Fitting a minibinder to a bacterial four helix bundle

The surface this binder covers is a patch of neighboring helices on a bacterial four helix bundle protein, together with a glycine-rich loop near its N-terminus. Small and nonpolar residues fill much of the patch, with charged side chains around them. The binder is a 64-residue minibinder that meets it mainly through beta strands.

The target sequence: MPQSGGGNIKTYRDLVAWQKAISLAEIVYGATRDFPETERFGLVSQMRRAAVSVPANIAEGHGRGRKAEFRRFLGIARGSLFELQTHAELARRLGWLSGDSLNEVRERCHEVDAVLAGLIRAVDKWTA

The starting binder: MKVYSYNLTDNLFAFLVIDDDDEEEYVTFYVVNKKGEIKEVELPKSVLEKSKEEIMEEIKKKLQ

In silico complex, binder last:
């Protein structure tokens, strides 16, 4: 075990992917605050569920402690991120999300996705 | 499993994931920017014995 040889992440809270994902979730809650009340159990619920799922799956994958499980949960997190982006696009087209709010959500999603892709590559490393 | 994560700059992040029983001489850090561009930085595994700050500097040196 290389414990003495380096600094490692002891908790998922130290993962930049998790940190950015939780910030994204906060943004989504703010962006959906003023959606029509008729959507409380519709698109509001769906968007918030997808947003919360991203950091939750990152944390769960880390907590499982094995590369294969980490990889699987990172994939689920990435799927939720794409789902969220789809919901945000629909909300924009229906007039419930401003162009500026959509851009903010999309930029943060892209940022989280970039970090997730980096983590997935690190987990998927194949040594020749 | 050990996961190493570093914020090299506001826009550049480095990751290393290794198995607990990994006996490799070298480790490969995956360095990603906000656009999703990924570079690989190979360093001797002994680098992990250094401080967080020193590890980050070693990675940055390799990126030029």
């Amino acid at each position: 075990m290389p414990q003495s040889g380096g600094g490692n992440i002891k908790t998922y809270r130290d993962l930049v992917a998790w940190q950015k994902a939780i910030s994204l979730a906060e943004i989504v809650y703010g962006a959906t605050r003023d959606f029509p009340e008729t959507e409380r159990f519709g698109l509001v619920s769906q968007m918030r569920r997808a947003a919360v799922s991203v950091p939750a799956n990152i944390a769960e994958g880390h907590g499982r402690g094995r590369k294969a499980e980490f990889r699987r949960f990172l994939g689920i997190a990435r799927g939720s991120l794409f789902e969220l982006q789809t919901h945000a696009e629909l909300a924009r087209r229906l007039g419930w999300l401003s162009g500026d709010s959509l851009n903010e959500v999309r930029e943060r999603c892209h940022e989280v996705d970039a970090v997730l892709a980096g983590l997935i590559r690190a987990v998927d490393k194949w040594t020749a | 499993m050990k996961v190493y994560s570093y914020n090299l700059t506001d826009n550049l992040f480095a990751f290393l994931v290794i198995d607990d029983d990994d006996e490799e001489e070298y480790v490969t850090f995956y360095v990603v920017n906000k656009k999703g561009e990924i570079k690989e930085v190979e360093l001797p595994k002994s680098v992990l014995e250094k401080s967080k700050e020193e590890i980050m500097e070693e990675i940055k040196k390799k990126l030029q």

All contacts and outcomes here come from structure prediction, so real binding may differ. Each variant makes swaps in the best binder so far, the incumbent, and its swaps carry forward only if it ranks better. Residues belong to the binder unless marked as the target's.

What do D19L and I38V do? Loop residue D19 grazes target K67, and I38 in strand 4 rests on target R121. The variant ranks far worse. L19 lies against target K67 and W126, and V38 still reaches target R121, but Y30 loses that arginine. Added nonpolar contact apparently fails to offset what is given up.

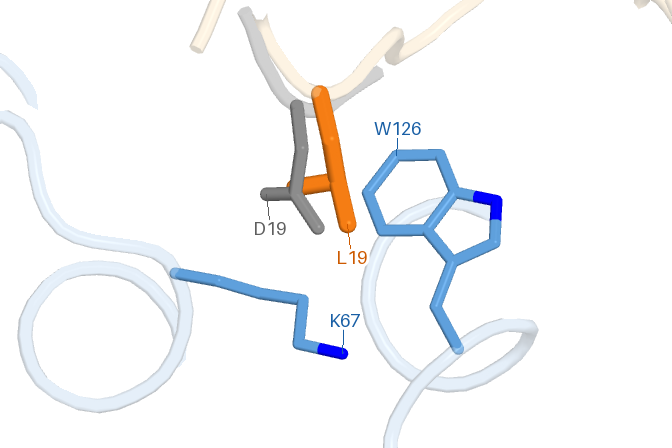
D19L beside target K67 and W126, with the old side chain gray, the new one orange and target residues blue. Throughout, dashed lines are the polar contacts of just the one model drawn; the text counts only contacts that most of the models share.

How about K34R with K50A, both in loops? K34 forms a salt bridge with target E111, while K50 brushes target G5. Predicted binding is essentially unchanged, and the incumbent stays. Arginine preserves the bridge and A50 has no lasting contact, suggesting that either positive side chain serves at 34.

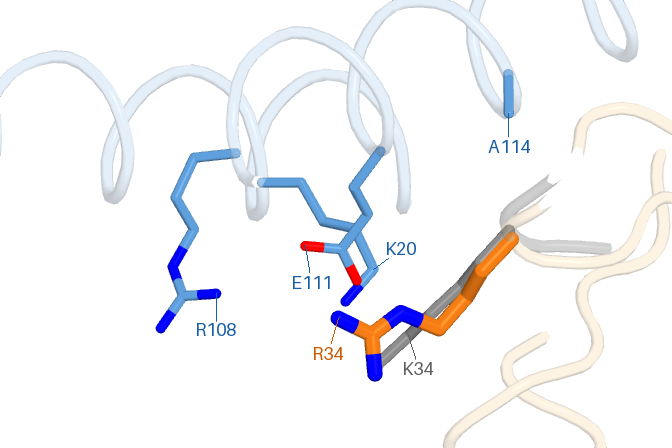
K34R with target K20, R108, E111 and A114.

What happens with V3F and F15I? In strand 1, V3 makes a backbone hydrogen bond with target I9; in strand 2, F15 covers target V16, V115, G118 and L119. Predicted binding is far weaker. The binder cannot be placed reliably, so crowding by the larger F3 is only a guess.

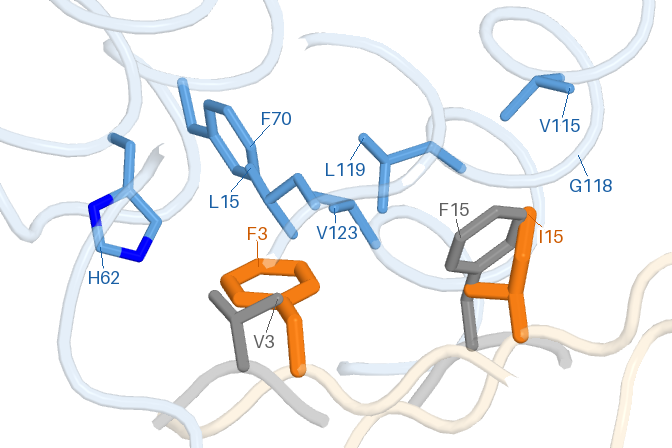
V3F and F15I among target L15, H62, F70, V115, G118, L119 and V123.

And the polar pair F15N and V32T? F15 occupies that same nonpolar patch, and V32 in strand 3 sits on target A114 and G118. This variant ranks better and becomes the incumbent. N15 keeps target L119 and T32 keeps target A114, although K34 loses its salt bridge. S5 trades target I9 for target L15 and a hydrogen bond to the backbone of target V16, which N7 now touches too. Less bulk at 15 may let strand 1 settle closer, but neither swap is tested alone.

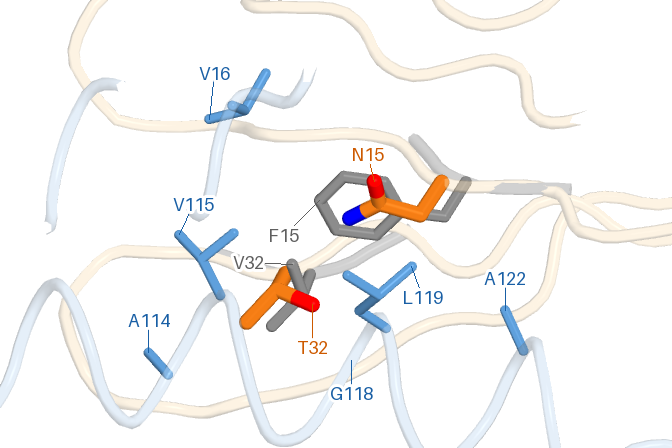
F15N and V32T facing target V16, A114, V115, G118, L119 and A122.

Does D20E matter, at a loop position with no lasting hold on the target? Predicted binding is stronger, and E20 joins the incumbent. Glutamate carries the same charge one carbon farther out, yet finds no steady partner either. The contacts leave this gain unexplained.

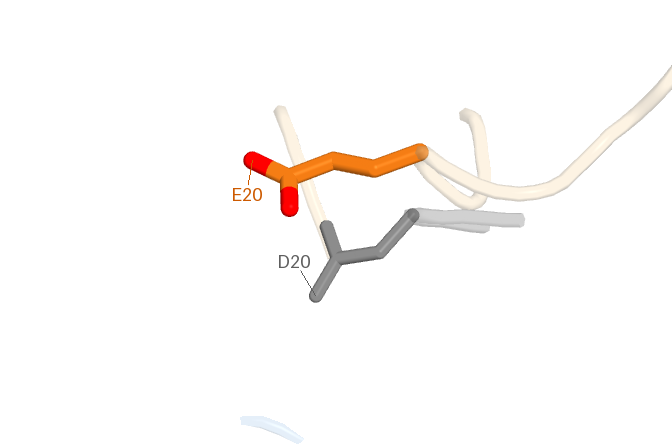
D20E, with no target residue near enough to draw.

What comes of two lysines, F13K and D19K? F13 in strand 2 lies across target V16, K20 and V115, and D19 skims target K67. The design ranks far worse, with no dependable placement on the target. Both swaps put positive charge near a target lysine, so repulsion is plausible, as is the cost of losing the aromatic ring.

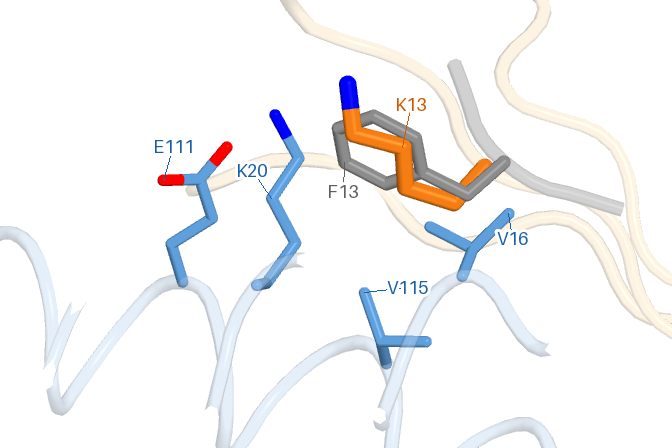
F13K with target V16, K20, E111 and V115.

Where do D22S and T32V lead? Loop residue D22 grazes target W126, and T32 lightly meets target A114, V115 and G118. Predicted binding weakens. S22 has no steady contact, while V32 sits more firmly on target A114 and G118. Losing the threonine hydroxyl or altering the loop could outweigh that packing.

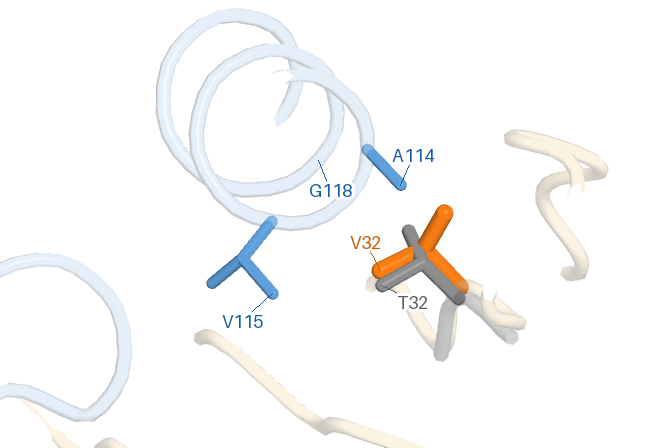
T32V beside target A114, V115 and G118.

How do Y4F and L48F fare? Y4 in strand 1 rests on target G7 and N8, and L48 in helix 1 brushes target G5. The pair ranks worse. F4 adds target G6, which F48 only grazes, and the hydrogen bond from Y6 moves from target G7 to target G6. The target's flexible loop may be settling in a less favorable position.

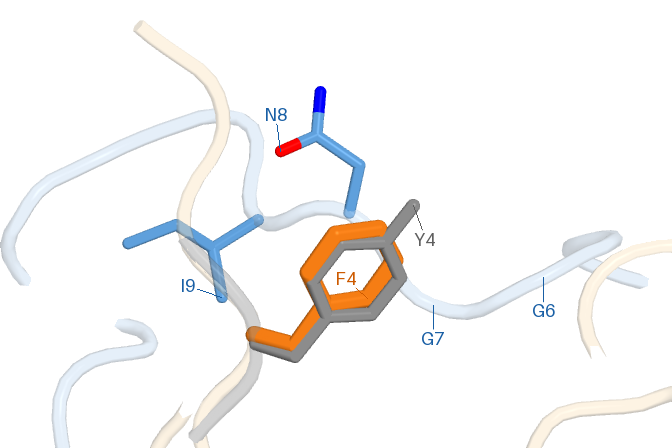
Y4F along target G6, G7, N8 and I9.

What about D19I with Y30L? D19 just reaches target K67, while Y30 in strand 3 spans target G118, R121, A122 and K125. The result is weaker predicted binding. I19 meets target W126, but L30 retains only target R121 and A122. A broad ring probably covers this helix better, though the lost aspartate may also count.

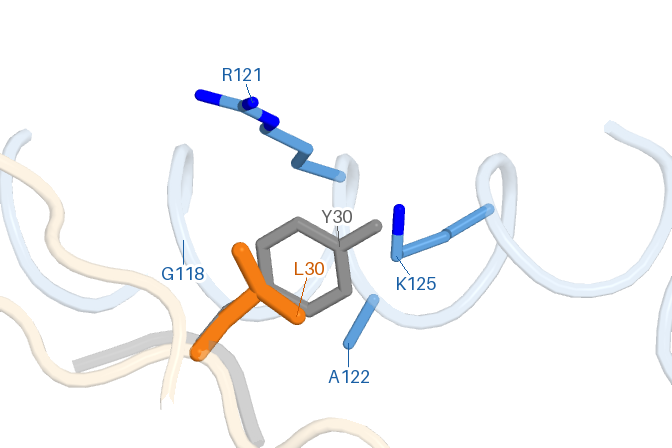
Y30L against target G118, R121, A122 and K125.

Do N15V and L48T change things? N15 touches target L119, and L48 skims target G5. This variant ranks worse. V15 adds target A122, but T48 has no stable contact, V3 loses its backbone bond to target I9, and Y4 leaves target G7. A looser grip on the loop may cost more than the helix contact returns.

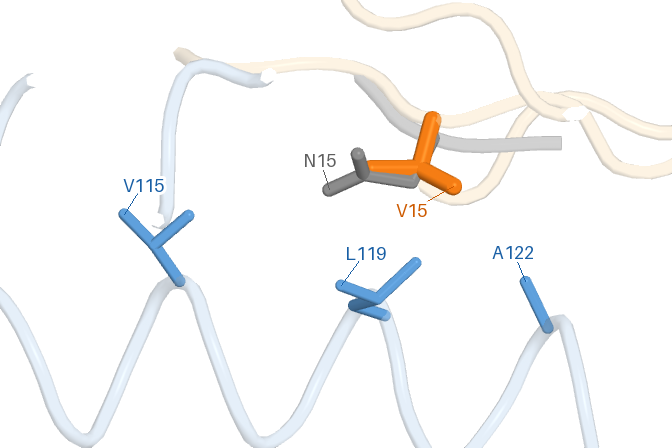
N15V near target V115, L119 and A122.

What follows from T32E and K35Y? T32 sits lightly over target A114, V115 and G118; loop residue K35 has no regular partner. Predicted binding is much weaker. E32 presses on target V115, Y35 stays free, and both Y4 and Y6 lose target G7. A carboxylate is probably costly on this nonpolar surface, where it must shed water.

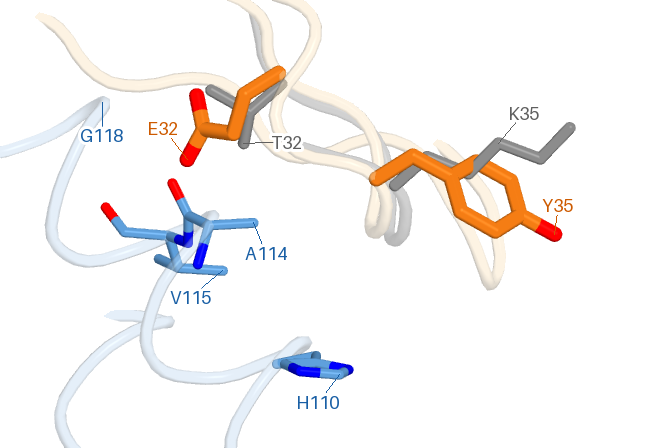
T32E and K35Y with target H110, A114, V115 and G118.

What does V17G do alone? V17 in strand 2 contacts target K67, A122 and V123, and its backbone hydrogen bonds to target W126. The swap ranks worse. Glycine merely brushes target A122 and W126, which suggests valine supplies useful packing and perhaps steadies the strand.

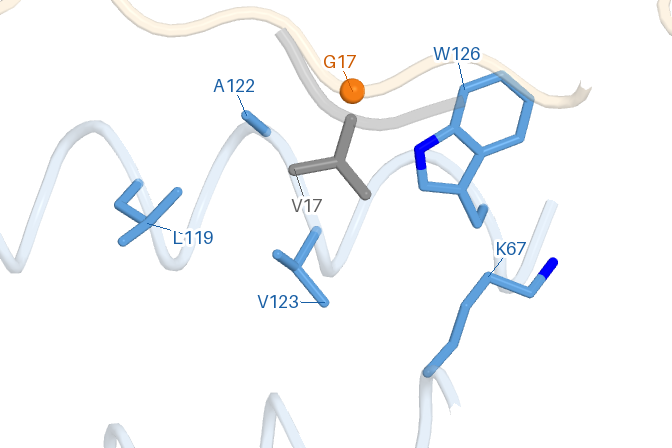
V17G among target K67, L119, A122, V123 and W126.

How do D22P and K45L play out? D22 only grazes target W126, and K45 in helix 1 has no persistent contact. The variant ranks better, and both swaps enter the incumbent. Neither new residue holds the target, so contacts offer no explanation. Proline might stiffen its loop, or leucine might support its helix.

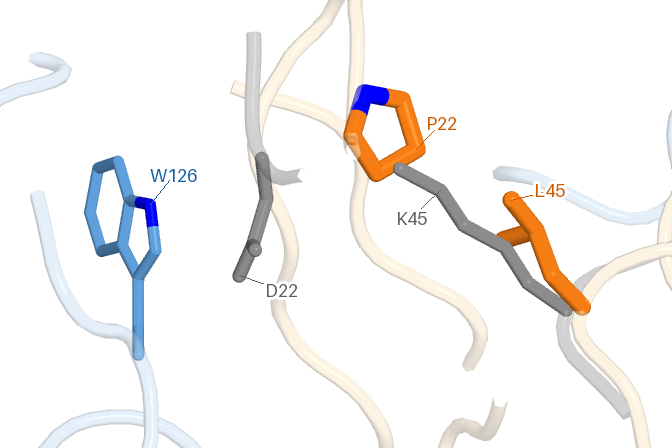
D22P and K45L, shown with target W126.

What about two tryptophans, Y4W and I55W? Y4 lies on target G7 and N8, while I55 in helix 2 skims target G7. Together they rank far worse. W4 keeps the same partners, and W55 has no steady one. So little change in contacts hardly explains the drop; the bulky rings may strain the binder itself.

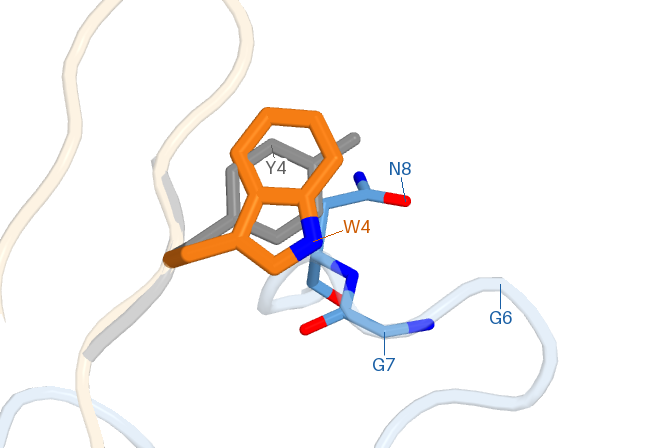
Y4W beside target G6, G7 and N8.

What if E20D and T32V restore two starting residues? E20 has no regular partner, and T32 lightly touches target A114, V115 and G118. Predicted binding is weaker. D20 grazes target M1, V32 rests on target A114, and Y30 loses target G118. This fits the earlier gain from E20, leaving threonine's own share uncertain.

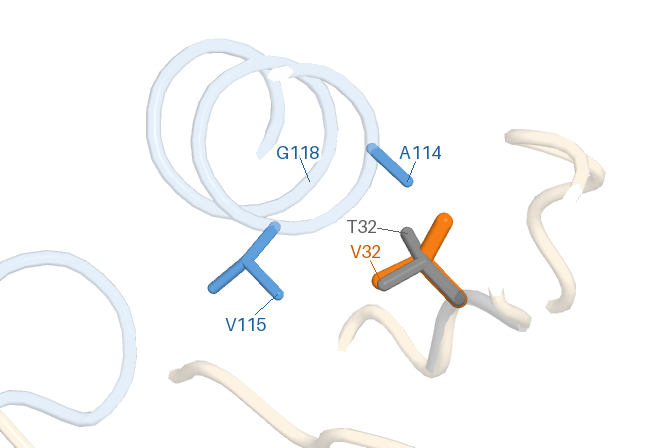
T32V facing target A114, V115 and G118.

How does F13Y pair with D19T? F13 covers target V16, K20 and V115, and in this incumbent D19 hydrogen bonds to target W126. The combination ranks worse. Y13 keeps the packing and adds a hydrogen bond to target E111, but T19 only brushes target W126 and T127. The bond lost may be worth more than the bond gained.

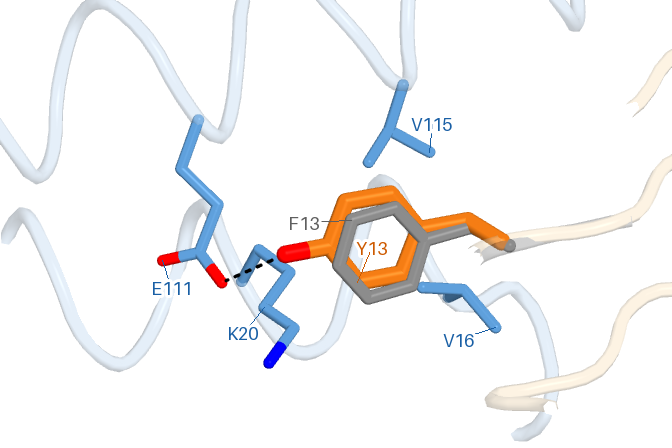
F13Y among target V16, K20, E111 and V115.

And the smaller side chains of M1S and D19A? M1, at the binder's tip, nestles against target G65, F70 and W126, while D19 bonds to that tryptophan. Predicted binding turns far weaker. S1 keeps only target W126, and A19 skims target W126 and T127. Giving up packing and a hydrogen bond together likely loosens this end of the interface.

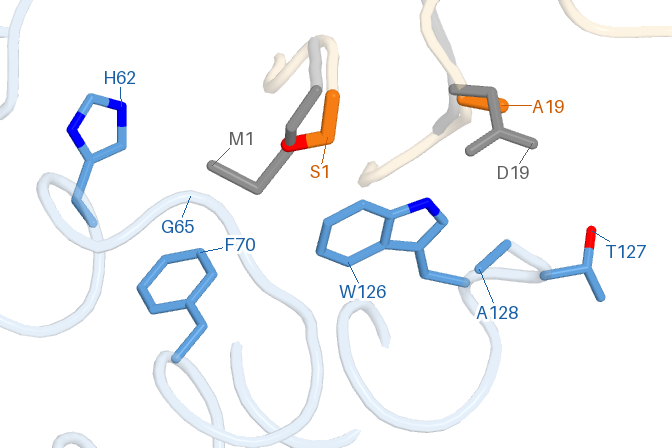
M1S and D19A with target H62, G65, F70, W126, T127 and A128.

What is the effect of Y4T, replacing the ring that rests on target G7 and N8? It ranks far worse. T4 only grazes target K10 and L15, V3 loses its backbone bond to target I9, and Y6 loses its bond to target G7. Tyrosine appears to keep the target loop aligned with strand 1, a job the earlier rings may also do less well.

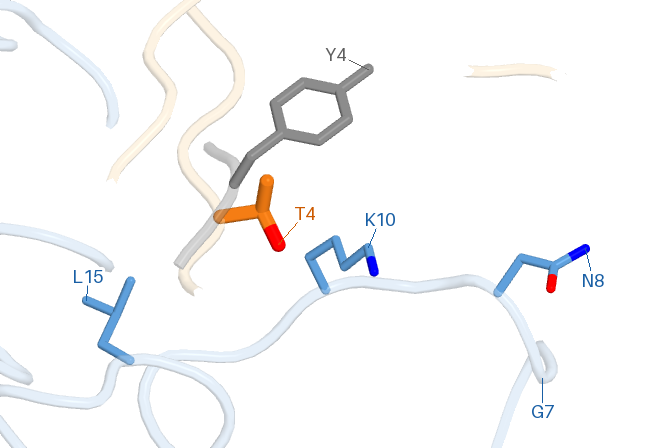
Y4T near target G7, N8, K10 and L15.

Do M1L and K2R make a difference? M1 contacts target G65, F70 and W126, and K2 in strand 1 brushes target N8. The variant ranks worse. R2 behaves much like lysine, whereas L1 keeps only target W126. Like serine, leucine may lack the reach of methionine's unbranched chain.

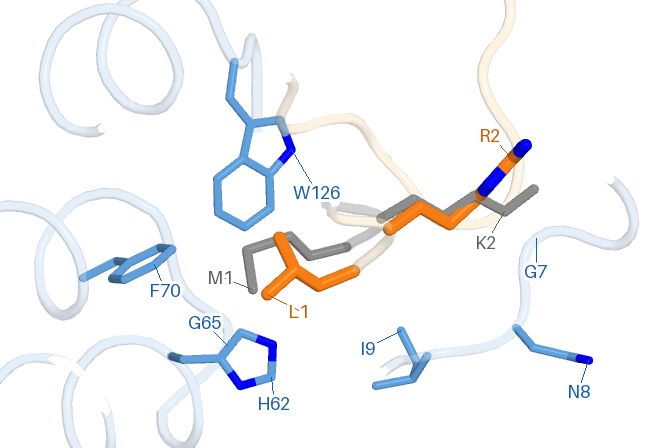
M1L and K2R with target G7, N8, I9, H62, G65, F70 and W126.

The best design overall carries F15N, D20E, D22P, V32T and K45L. It ranks far better than the start, and its interface is predicted with confidence.

Its sequence: MKVYSYNLTDNLFANLVIDEDPEEEYVTFYVTNKKGEIKEVELPLSVLEKSKEEIMEEIKKKLQ

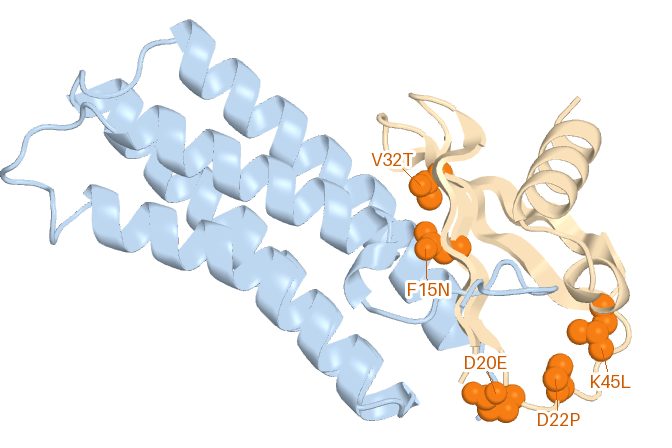
The final complex, with the target pale blue, the binder pale orange and side chains that differ from the start as orange spheres.

The predictions favor a binder that holds the target's glycine-rich loop while covering its helices. Along the loop, that means tyrosine at 4, flanked by hydrogen bonds from V3 and Y6 to the target backbone. On the helices, it means aromatic rings at 13 and 30, valine at 17, and the compact polar pair N15 and T32. At the edges, methionine at 1 reaches target F70, aspartate at 19 bonds to target W126, and E40 pairs with target R121. E20 and the P22 and L45 pair help without steady contact.

Single swaps support Y4, V17 and E20 most directly; the other preferences rest on paired swaps or contacts alone. The predictions argue against charge at 13 or 32, extra bulk at 3 or 4, trimming 1, 4, 17 or 30, and replacing D19. They also disfavor added nonpolar contact that comes at the expense of hydrogen bonds to the target's loop.